Mutational analysis of a minibinder against a C-deglycosylation enzyme beta subunit

The target was the beta subunit of a C-deglycosylation enzyme from Novosphingobium.

Target sequence: MLEKHMVVTRHFNNVYDDGVATGFRLGVRIPYYRGVWLAVISRFELTVDGDAFAPDTLRVAYKGEEYSMEELAVAETVHWDFGDVLTLIAPKAGGLDPGLHRVELALTLLPAFTTIVGRTERALTLVQ

Starting binder sequence: QNSRDEFSIVIPRSQAKELIDFILRYEGGDPGIKKIEMKRKGDIYNILFEDSDEDHVDIIIYEIEVIEDQ

Here is the predicted structure of the unmutated complex.
């Protein structure tokens, strides 16, 4: 069954550099009825198993590019389409252990004259 | 095992009907939804969706504040 929630269960994995886990990733769908330009994204707030990640350490991968939060804020020509999965990447030496994790995510979008805050909490299984 | 999704949206009046219609169709069209409650107080709409079965309760909440167009 395709998942339509803000946090996507099938893209929760560790990220590797030369075989070493350097962090993990999480799939995110826009919590709005239409897409936005990436520069509209104001903030991600991520907590996993009670450990909050500093927002400025998070990175985004989308449409073949990877962005720091600073780079994301000026990405005015890249459109995050409705229904598309955007990848959120968190640094963590050694990644996460396999198994069940409690994930809390808040996302703030500031399109013109509109404010959207989406918050979700759910359990996700990490395989590798 | 429970989950909770909360969405707060501040939106211009000219777009509010389309948004609310979409939310009701998008969330309310899910066959797993067992309960829909909607309340309005002035320019604030609160919509609650509950998806529950014997193993869990999932709650989805929207709070929509309508502001004047600019």
């Amino acid at each position: 069954m395709l998942e339509k929630h803000m946090v996507v269960t099938r893209h929760f994995n560790n990220v590797y550099d030369d075989g070493v886990a350097t962090g993990f990733r999480l799939g995110v769908r826009i919590p709005y009825y239409r897409g936005v330009w990436l520069a509209v994204i104001s903030r991600f707030e991520l907590t996993v198993d009670g450990d909050a990640f500093a927002p400025d350490t998070l990175r985004v991968a989308y449409k073949g590019e990877e962005y720091s939060m600073e780079e994301l804020a000026v990405a005015e020509t890249v459109h995050w389409d409705f229904g598309d999965v955007l990848t959120l990447i968190a640094p963590k030496a050694g990644g996460l252990d396999p198994g069940l994790h409690r994930v809390e995510l808040a996302l703030t979008l500031l399109p013109a004259f509109t404010t959207i805050v989406g918050r979700t909490e759910r359990a996700l299984t990490l395989v590798q | 095992q429970n989950s909770r999704d909360e969405f707060s949206i501040v939106i211009p009046r000219s777009q509010a009907k389309e948004l609310i219609d979409f939310i009701l169709r998008y969330e309310g069209g899910d066959p797993g939804i067992k309960k829909i409650e909607m309340k309005r107080k002035g320019d604030i709409y609160n919509i609650l969706f509950e998806d529950s079965d014997e193993d869990h309760v999932d709650i989805i909440i929207y709070e929509i504040e309508v502001i004047e167009d600019q």

Binding was never measured; all structures and outcomes described here are computational predictions.

Trial 1 introduced S8E+Q15E into the starting design, the initial reference. Binder S8, in the first strand, paired its backbone with target V117, while Q15, in the first helix, grazed target Y32 and Y33. Predicted affinity fell sharply. No reliable binding mode emerged, and the effects of the two new negative charges could not be separated.

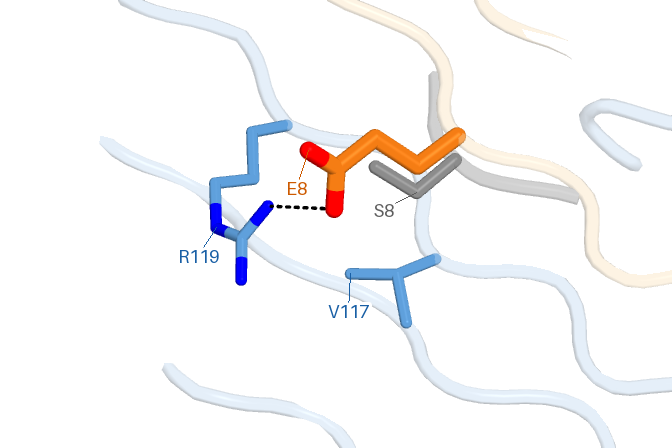
S8E with target V117 and R119, showing the old side chain in gray, the new one in orange and target residues in blue. The close-ups each come from a single predicted structure, whose polar contacts are dashed; the text counts only contacts that most of the models share.

Trial 2 tested H56Y, at a fourth-strand position with no consistent target contact. The mutation was judged neutral for predicted binding and was not retained. The tyrosine also failed to engage the target, which probably explained the lack of effect.

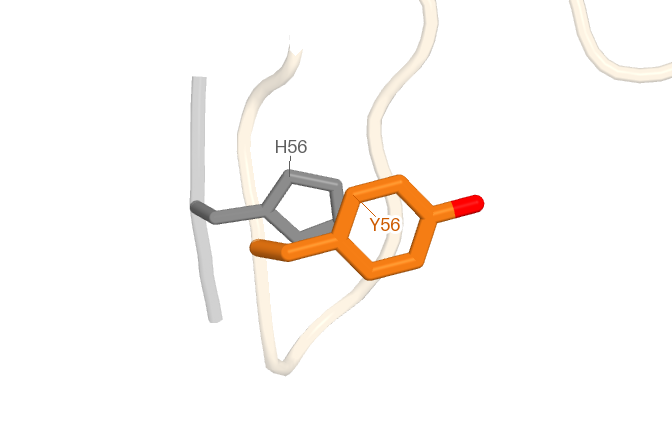
H56Y, with no target residue near enough to be drawn.

Trial 3 made R4T in the first strand, where the arginine's backbone hydrogen-bonded to that of target E121. Relative to the reference, the modelled association weakened greatly. The binder could no longer be placed with confidence. Threonine can form the same backbone bonds, so the arginine's length or charge may have mattered.

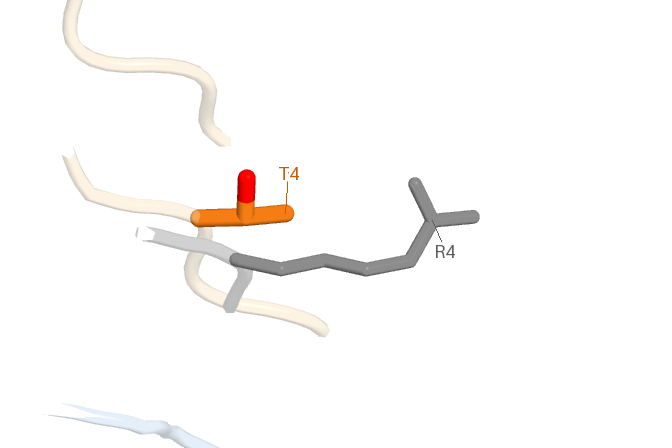
R4T, with no target residue within drawing distance.

Trial 4, P12V, replaced a first-strand proline that rested against target F113. Computed affinity dropped far below that of the reference. Valine still met F113 and binder D58 reached target H5, but binder I11 and Q70 lost target T114 and F113, respectively. The rigid proline may have held this end of the strand in position.

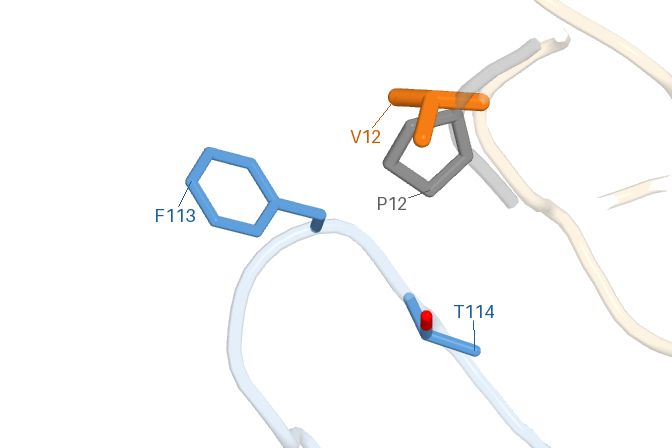
P12V with target F113 and T114.

Trial 5 combined S8E+I59V. Binder S8 paired with target V117, whereas I59, in the fourth strand, had no persistent target contact. The pair was a winner for predicted binding and became the reference. E8 kept the backbone pairing and V59 stayed off the interface, so the contacts did not explain the gain. The tolerance of E8 here cast suspicion on Q15E in trial 1.

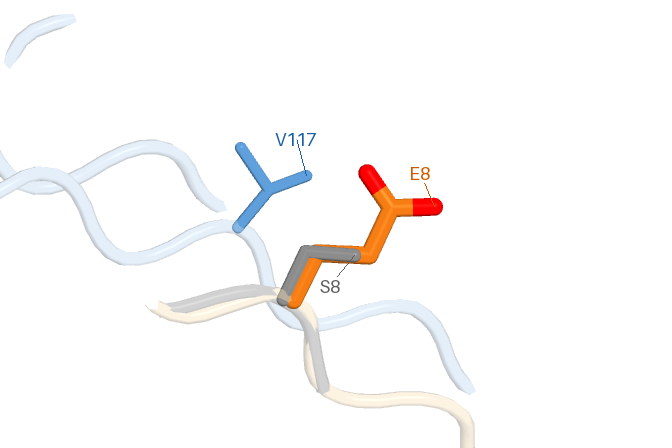
S8E with target V117.

Trial 6, D5E, lengthened a first-strand aspartate that hydrogen-bonded to target H5 and T120. Relative to the reference, the predicted association weakened. Glutamate bonded to and lay against T120 but lost H5, suggesting that the shorter side chain was better sized to bridge them.

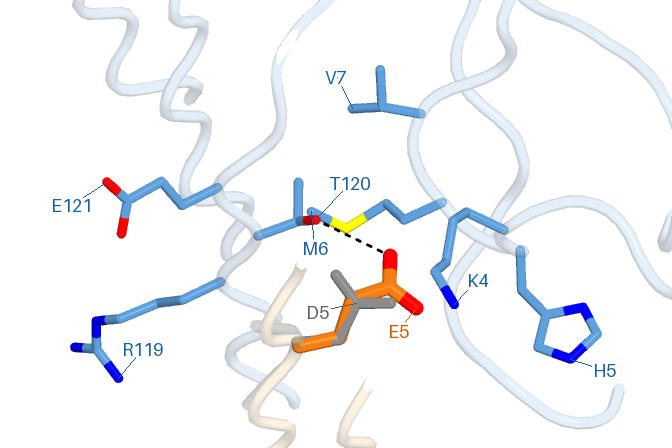
D5E with target residues including H5, M6 and T120.

Trial 7, E27Y, replaced a first-helix glutamate that formed a salt bridge with target K4. Predicted affinity increased, and the variant became the reference. Y27 packed against K4, while binder D30 ceased to do so. Binder S3 gained a hydrogen bond to target H5, and binder D5 added packing with H5 and a bond to the target M6 backbone. The ring may have suited the lysine's aliphatic stem and helped seat the neighbouring target loop.

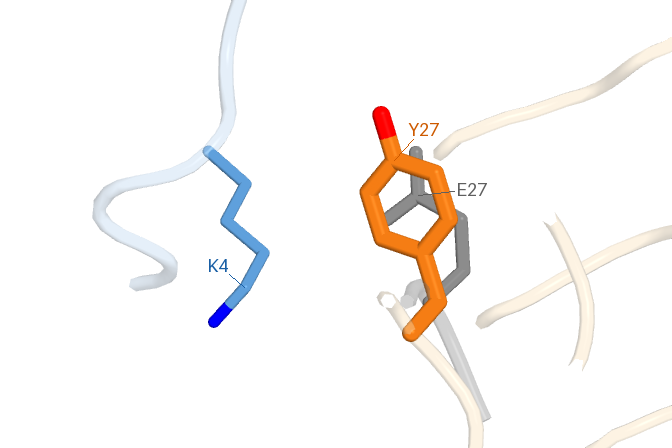
E27Y with target K4.

Trial 8 introduced H56Y+I67K. Binder H56 grazed target M1, and binder loop residue I67 grazed target F113. The combination was favorable for modelled binding and was carried forward as the reference. Y56 lightly touched target L2 and H5, and K67 made no lasting contact. Binder Q1 gained a backbone hydrogen bond to target R122, binder R4 formed a salt bridge with target E121, and binder S3 switched from hydrogen bonding to packing with H5. Binder D30 lost its salt bridge to target K4, and binder I60 left L2. The earlier neutrality of H56Y pointed toward I67K, but the background had changed and neither could be credited alone.

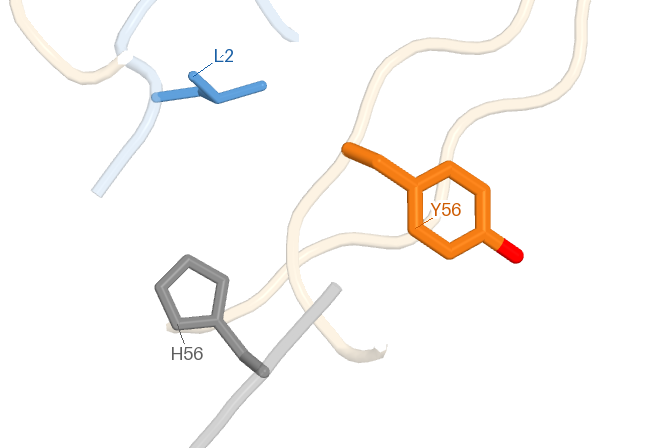
H56Y with target L2, the old binder superimposed on the new pose.

Trial 9, P12D, exchanged the proline lying against target F113 for aspartate. Relative to the reference, the computed association was much weaker. D12 scarcely reached F113, binder I11 lost target T114 as it had with valine, and the Q1 hydrogen bond and R4 salt bridge disappeared. A short, charged side chain was probably a poor partner for the aromatic ring.

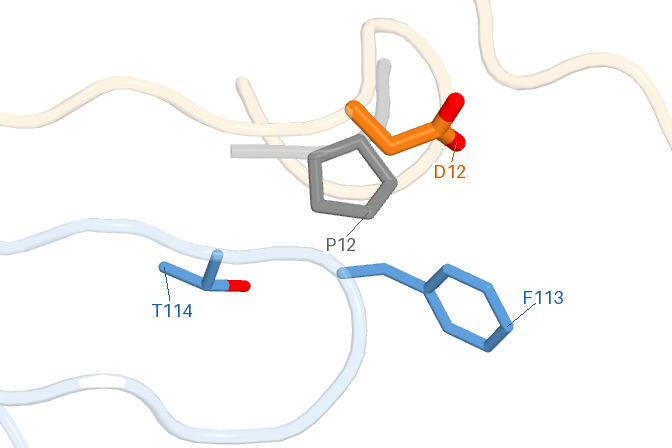
P12D with target F113 and T114.

Trial 10 made G32V in a binder loop that brushed target M1 and L2. Predicted affinity decreased steeply, and no dependable complex was obtained. The loop may have required a backbone conformation open to glycine but not to branched valine.

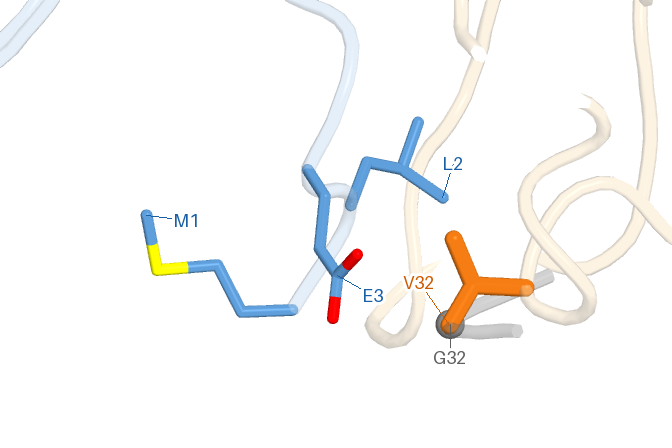
G32V superimposed on the earlier design's pose, with target M1, L2 and E3.

Trial 11 tested F22M+V57A. Binder F22, in the first helix, packed against target Y33 and F82, while V57, in the fourth strand, skimmed target L2, K4 and H5. The pair was highly unfavorable for predicted binding. The binding mode became uncertain; loss of aromatic packing was a plausible cause, although the smaller alanine could also have loosened the fold.

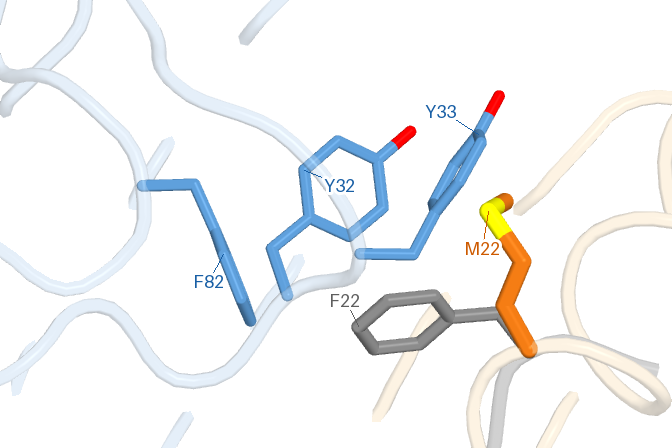
F22M superimposed on the earlier design's pose, with target Y32, Y33 and F82.

Trial 12 introduced F7L+Y26L. Binder F7 lay against target M6, P31 and G118, and binder Y26, on the helix, against target K4 and F82. Relative to the reference, the modelled association weakened substantially. L7 retained only P31, L26 lost regular target contact, and binder D30 left target L2. Leucine apparently lacked the reach of either ring, though the cost could not be apportioned.

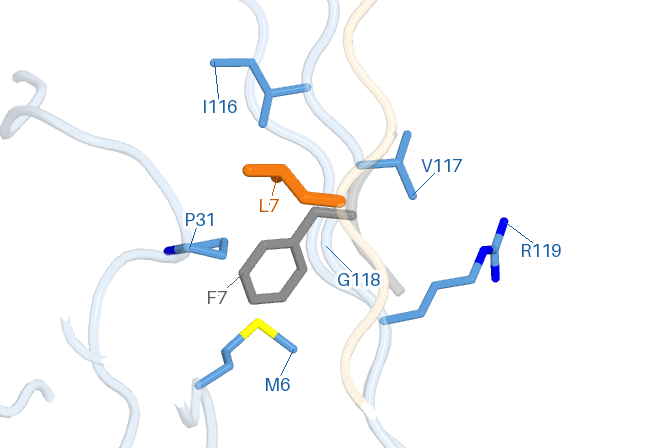
F7L with target residues including M6, P31 and G118.

Trial 13 combined E6R+I64F. Binder E6 paired its backbone with target R119, and I64, in the fourth strand, grazed target F113. Predicted affinity was far lower than that of the reference. R6 kept the pairing, F64 made no stable contact, and the Q1 hydrogen bond and R4 salt bridge were lost, despite new contacts from binder D30 and I60 to target K4. Repulsion between R6 and R119 or the bulk of F64 might have been responsible.

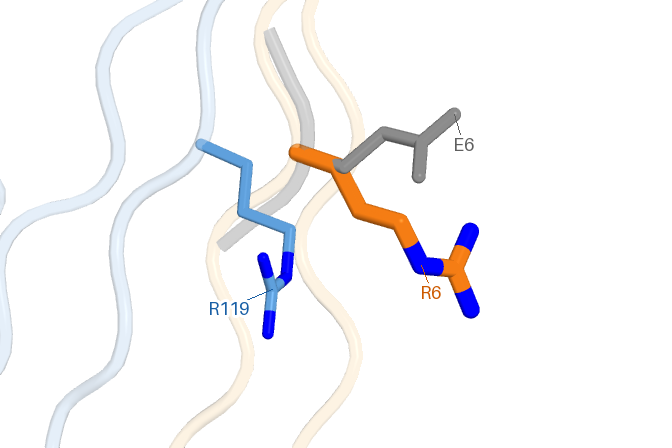
E6R with target R119.

Trial 14 tested F22I+I33E. Binder F22 contacted target Y33 and F82, and binder loop residue I33 rested on target L2. The variant was a heavy loser for computed binding and could not be positioned reliably. Both variants lacking F22 thus behaved alike, consistent with a need for its ring, but each had a second mutation, here a charge beside a hydrophobic leucine.

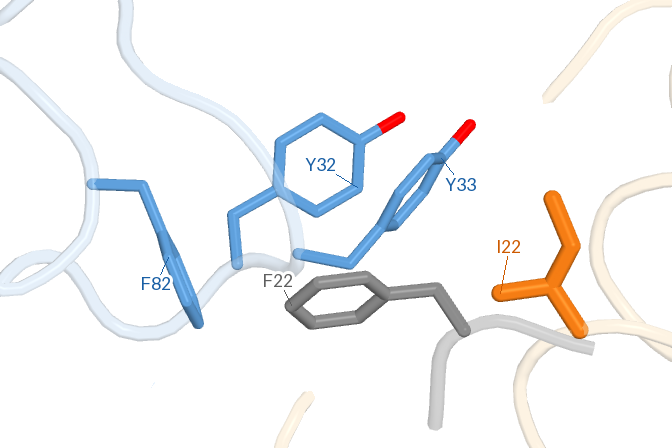
F22I with target Y32, Y33 and F82.

Trial 15 made D5H+I9L. Binder D5 hydrogen-bonded to target H5, T120 and the M6 backbone, while binder I9 packed against target Y32 and I116. Relative to the reference, the predicted association weakened greatly. L9 kept the same partners, and the new histidine touched target H5 and T120 but hydrogen-bonded only to T120. The Q1 hydrogen bond and R4 salt bridge were also lost. Disruption of the aspartate's network was a likely contributor, although I9L was not tested alone.

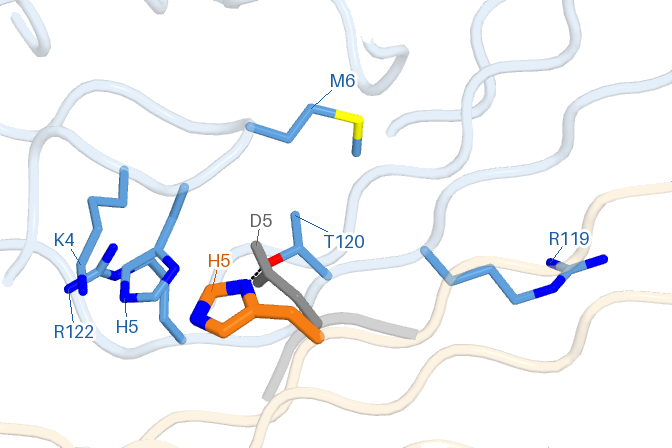
D5H with target residues including H5, M6 and T120.

Trial 16, E8K, reversed the charge of the binder residue paired with target V117. Computed affinity decreased. The pairing survived and binder D58 and I60 reached target H5, but the Q1 hydrogen bond and R4 salt bridge disappeared. The local contacts offered no explanation; a longer-range electrostatic preference for glutamate was possible.

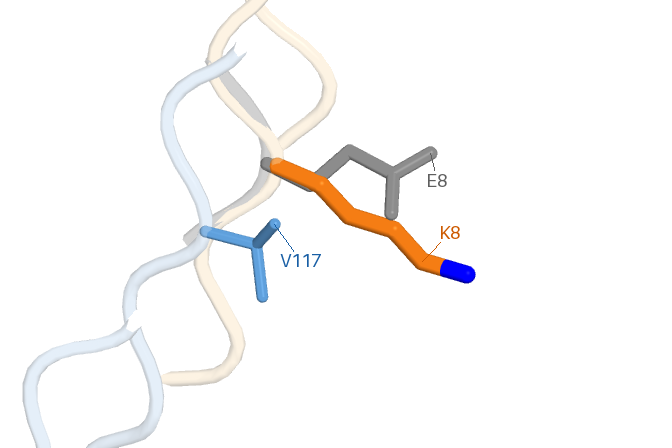
E8K with target V117.

Trial 17 introduced D5E+V10E. Binder D5 linked target H5, M6 and T120, and binder V10 paired its backbone with target T115. The pair was strongly detrimental to predicted binding, and no credible arrangement of the complex emerged. D5E alone had cost less in an earlier background, so losing the strand-favoring valine may have added to the penalty.

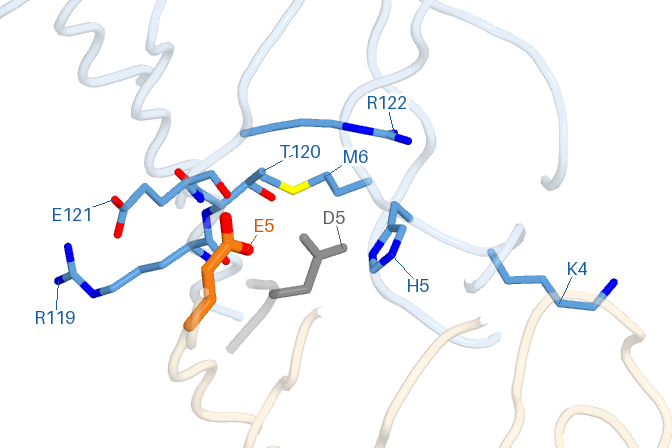
D5E superimposed on the earlier design's pose, with target residues including H5, M6 and T120.

Trial 18 tested P12R+L19H. Binder P12 contacted target F113, and L19, in the first helix, lay against target Y32 and Y33. Relative to the reference, the modelled association weakened. Both new residues kept those partners, and binder Y26 gained hydrogen bonds to target R29 and the target E3 backbone, but the Q1 hydrogen bond and R4 salt bridge were lost. Either the loss of proline's rigidity or greater polarity beside the tyrosines could have contributed.

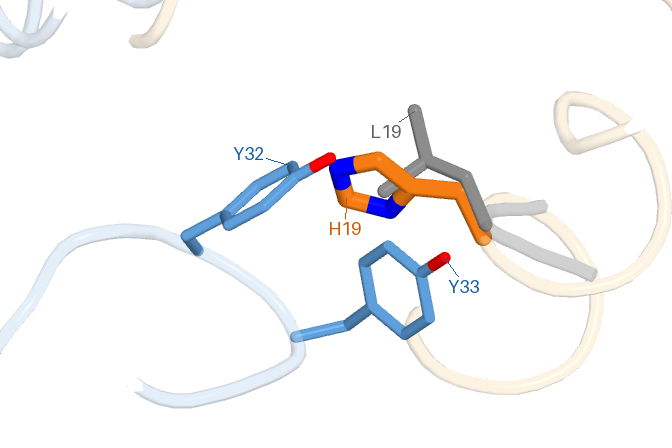
L19H with target Y32 and Y33.

Trial 19, N2W, enlarged a first-strand residue that only brushed target E121, R122 and A123. Predicted affinity roughly matched that of the reference, which was kept. W2 packed against these residues and target R102 and paired its backbone with A123, while binder Q1 lost its bond to R122. The gains and the loss may have offset each other.

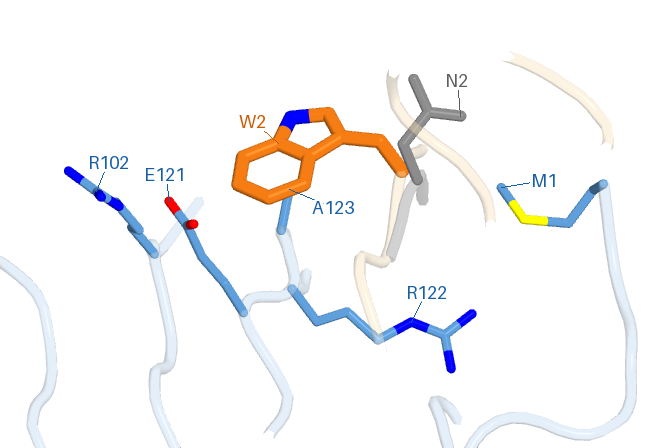
N2W with target M1, R102, E121, R122 and A123.

The best design was the reference established in trial 8, carrying S8E+E27Y+H56Y+I59V+I67K. Its interface was modelled with confidence, and it was predicted to bind far better than the starting design.

Final binder sequence: QNSRDEFEIVIPRSQAKELIDFILRYYGGDPGIKKIEMKRKGDIYNILFEDSDEDYVDVIIYEIEVKEDQ

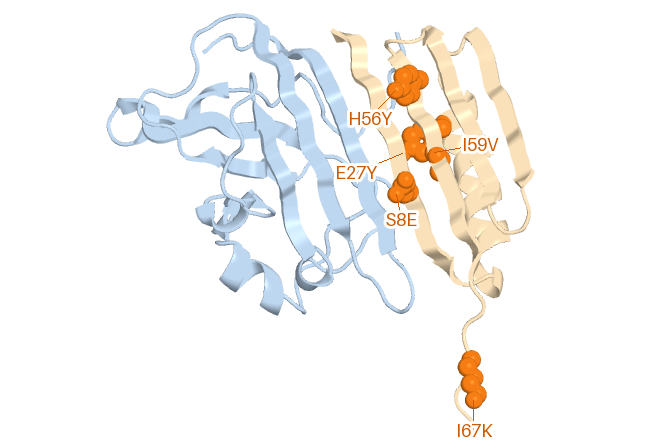
The final complex, with the target in pale blue, the binder in pale orange and side chains differing from the start as orange spheres.

Overall, the predictions favored a binder strand running along the edge of a target strand, with binder R4, E6, E8 and V10 pairing through their backbones with target E121, R119, V117 and T115, respectively. Side chains still mattered on this strand: arginine was preferred to threonine at position 4, glutamate to lysine at 8, a short hydrogen-bonding aspartate at 5, and proline at 12 against target F113.

Beside the paired strands, the favored design placed aromatic or hydrophobic binder residues F7, I9, L19 and F22 against target P31, Y32, Y33 and F82, although the evidence for each came from paired mutations. Binder Y26 and Y27 packed against target K4, with tyrosine preferred to a salt-bridging glutamate at 27. Binder D30, I33, D51 and D55 also held the target's N-terminal loop, and glycine was favored nearby at binder position 32. The predictions argued against replacing D5 or P12, enlarging G32 and, less certainly, removing interfacial rings or adding charge at hydrophobic contacts. Extra contacts alone, as at binder position 2, did not ensure better predicted binding.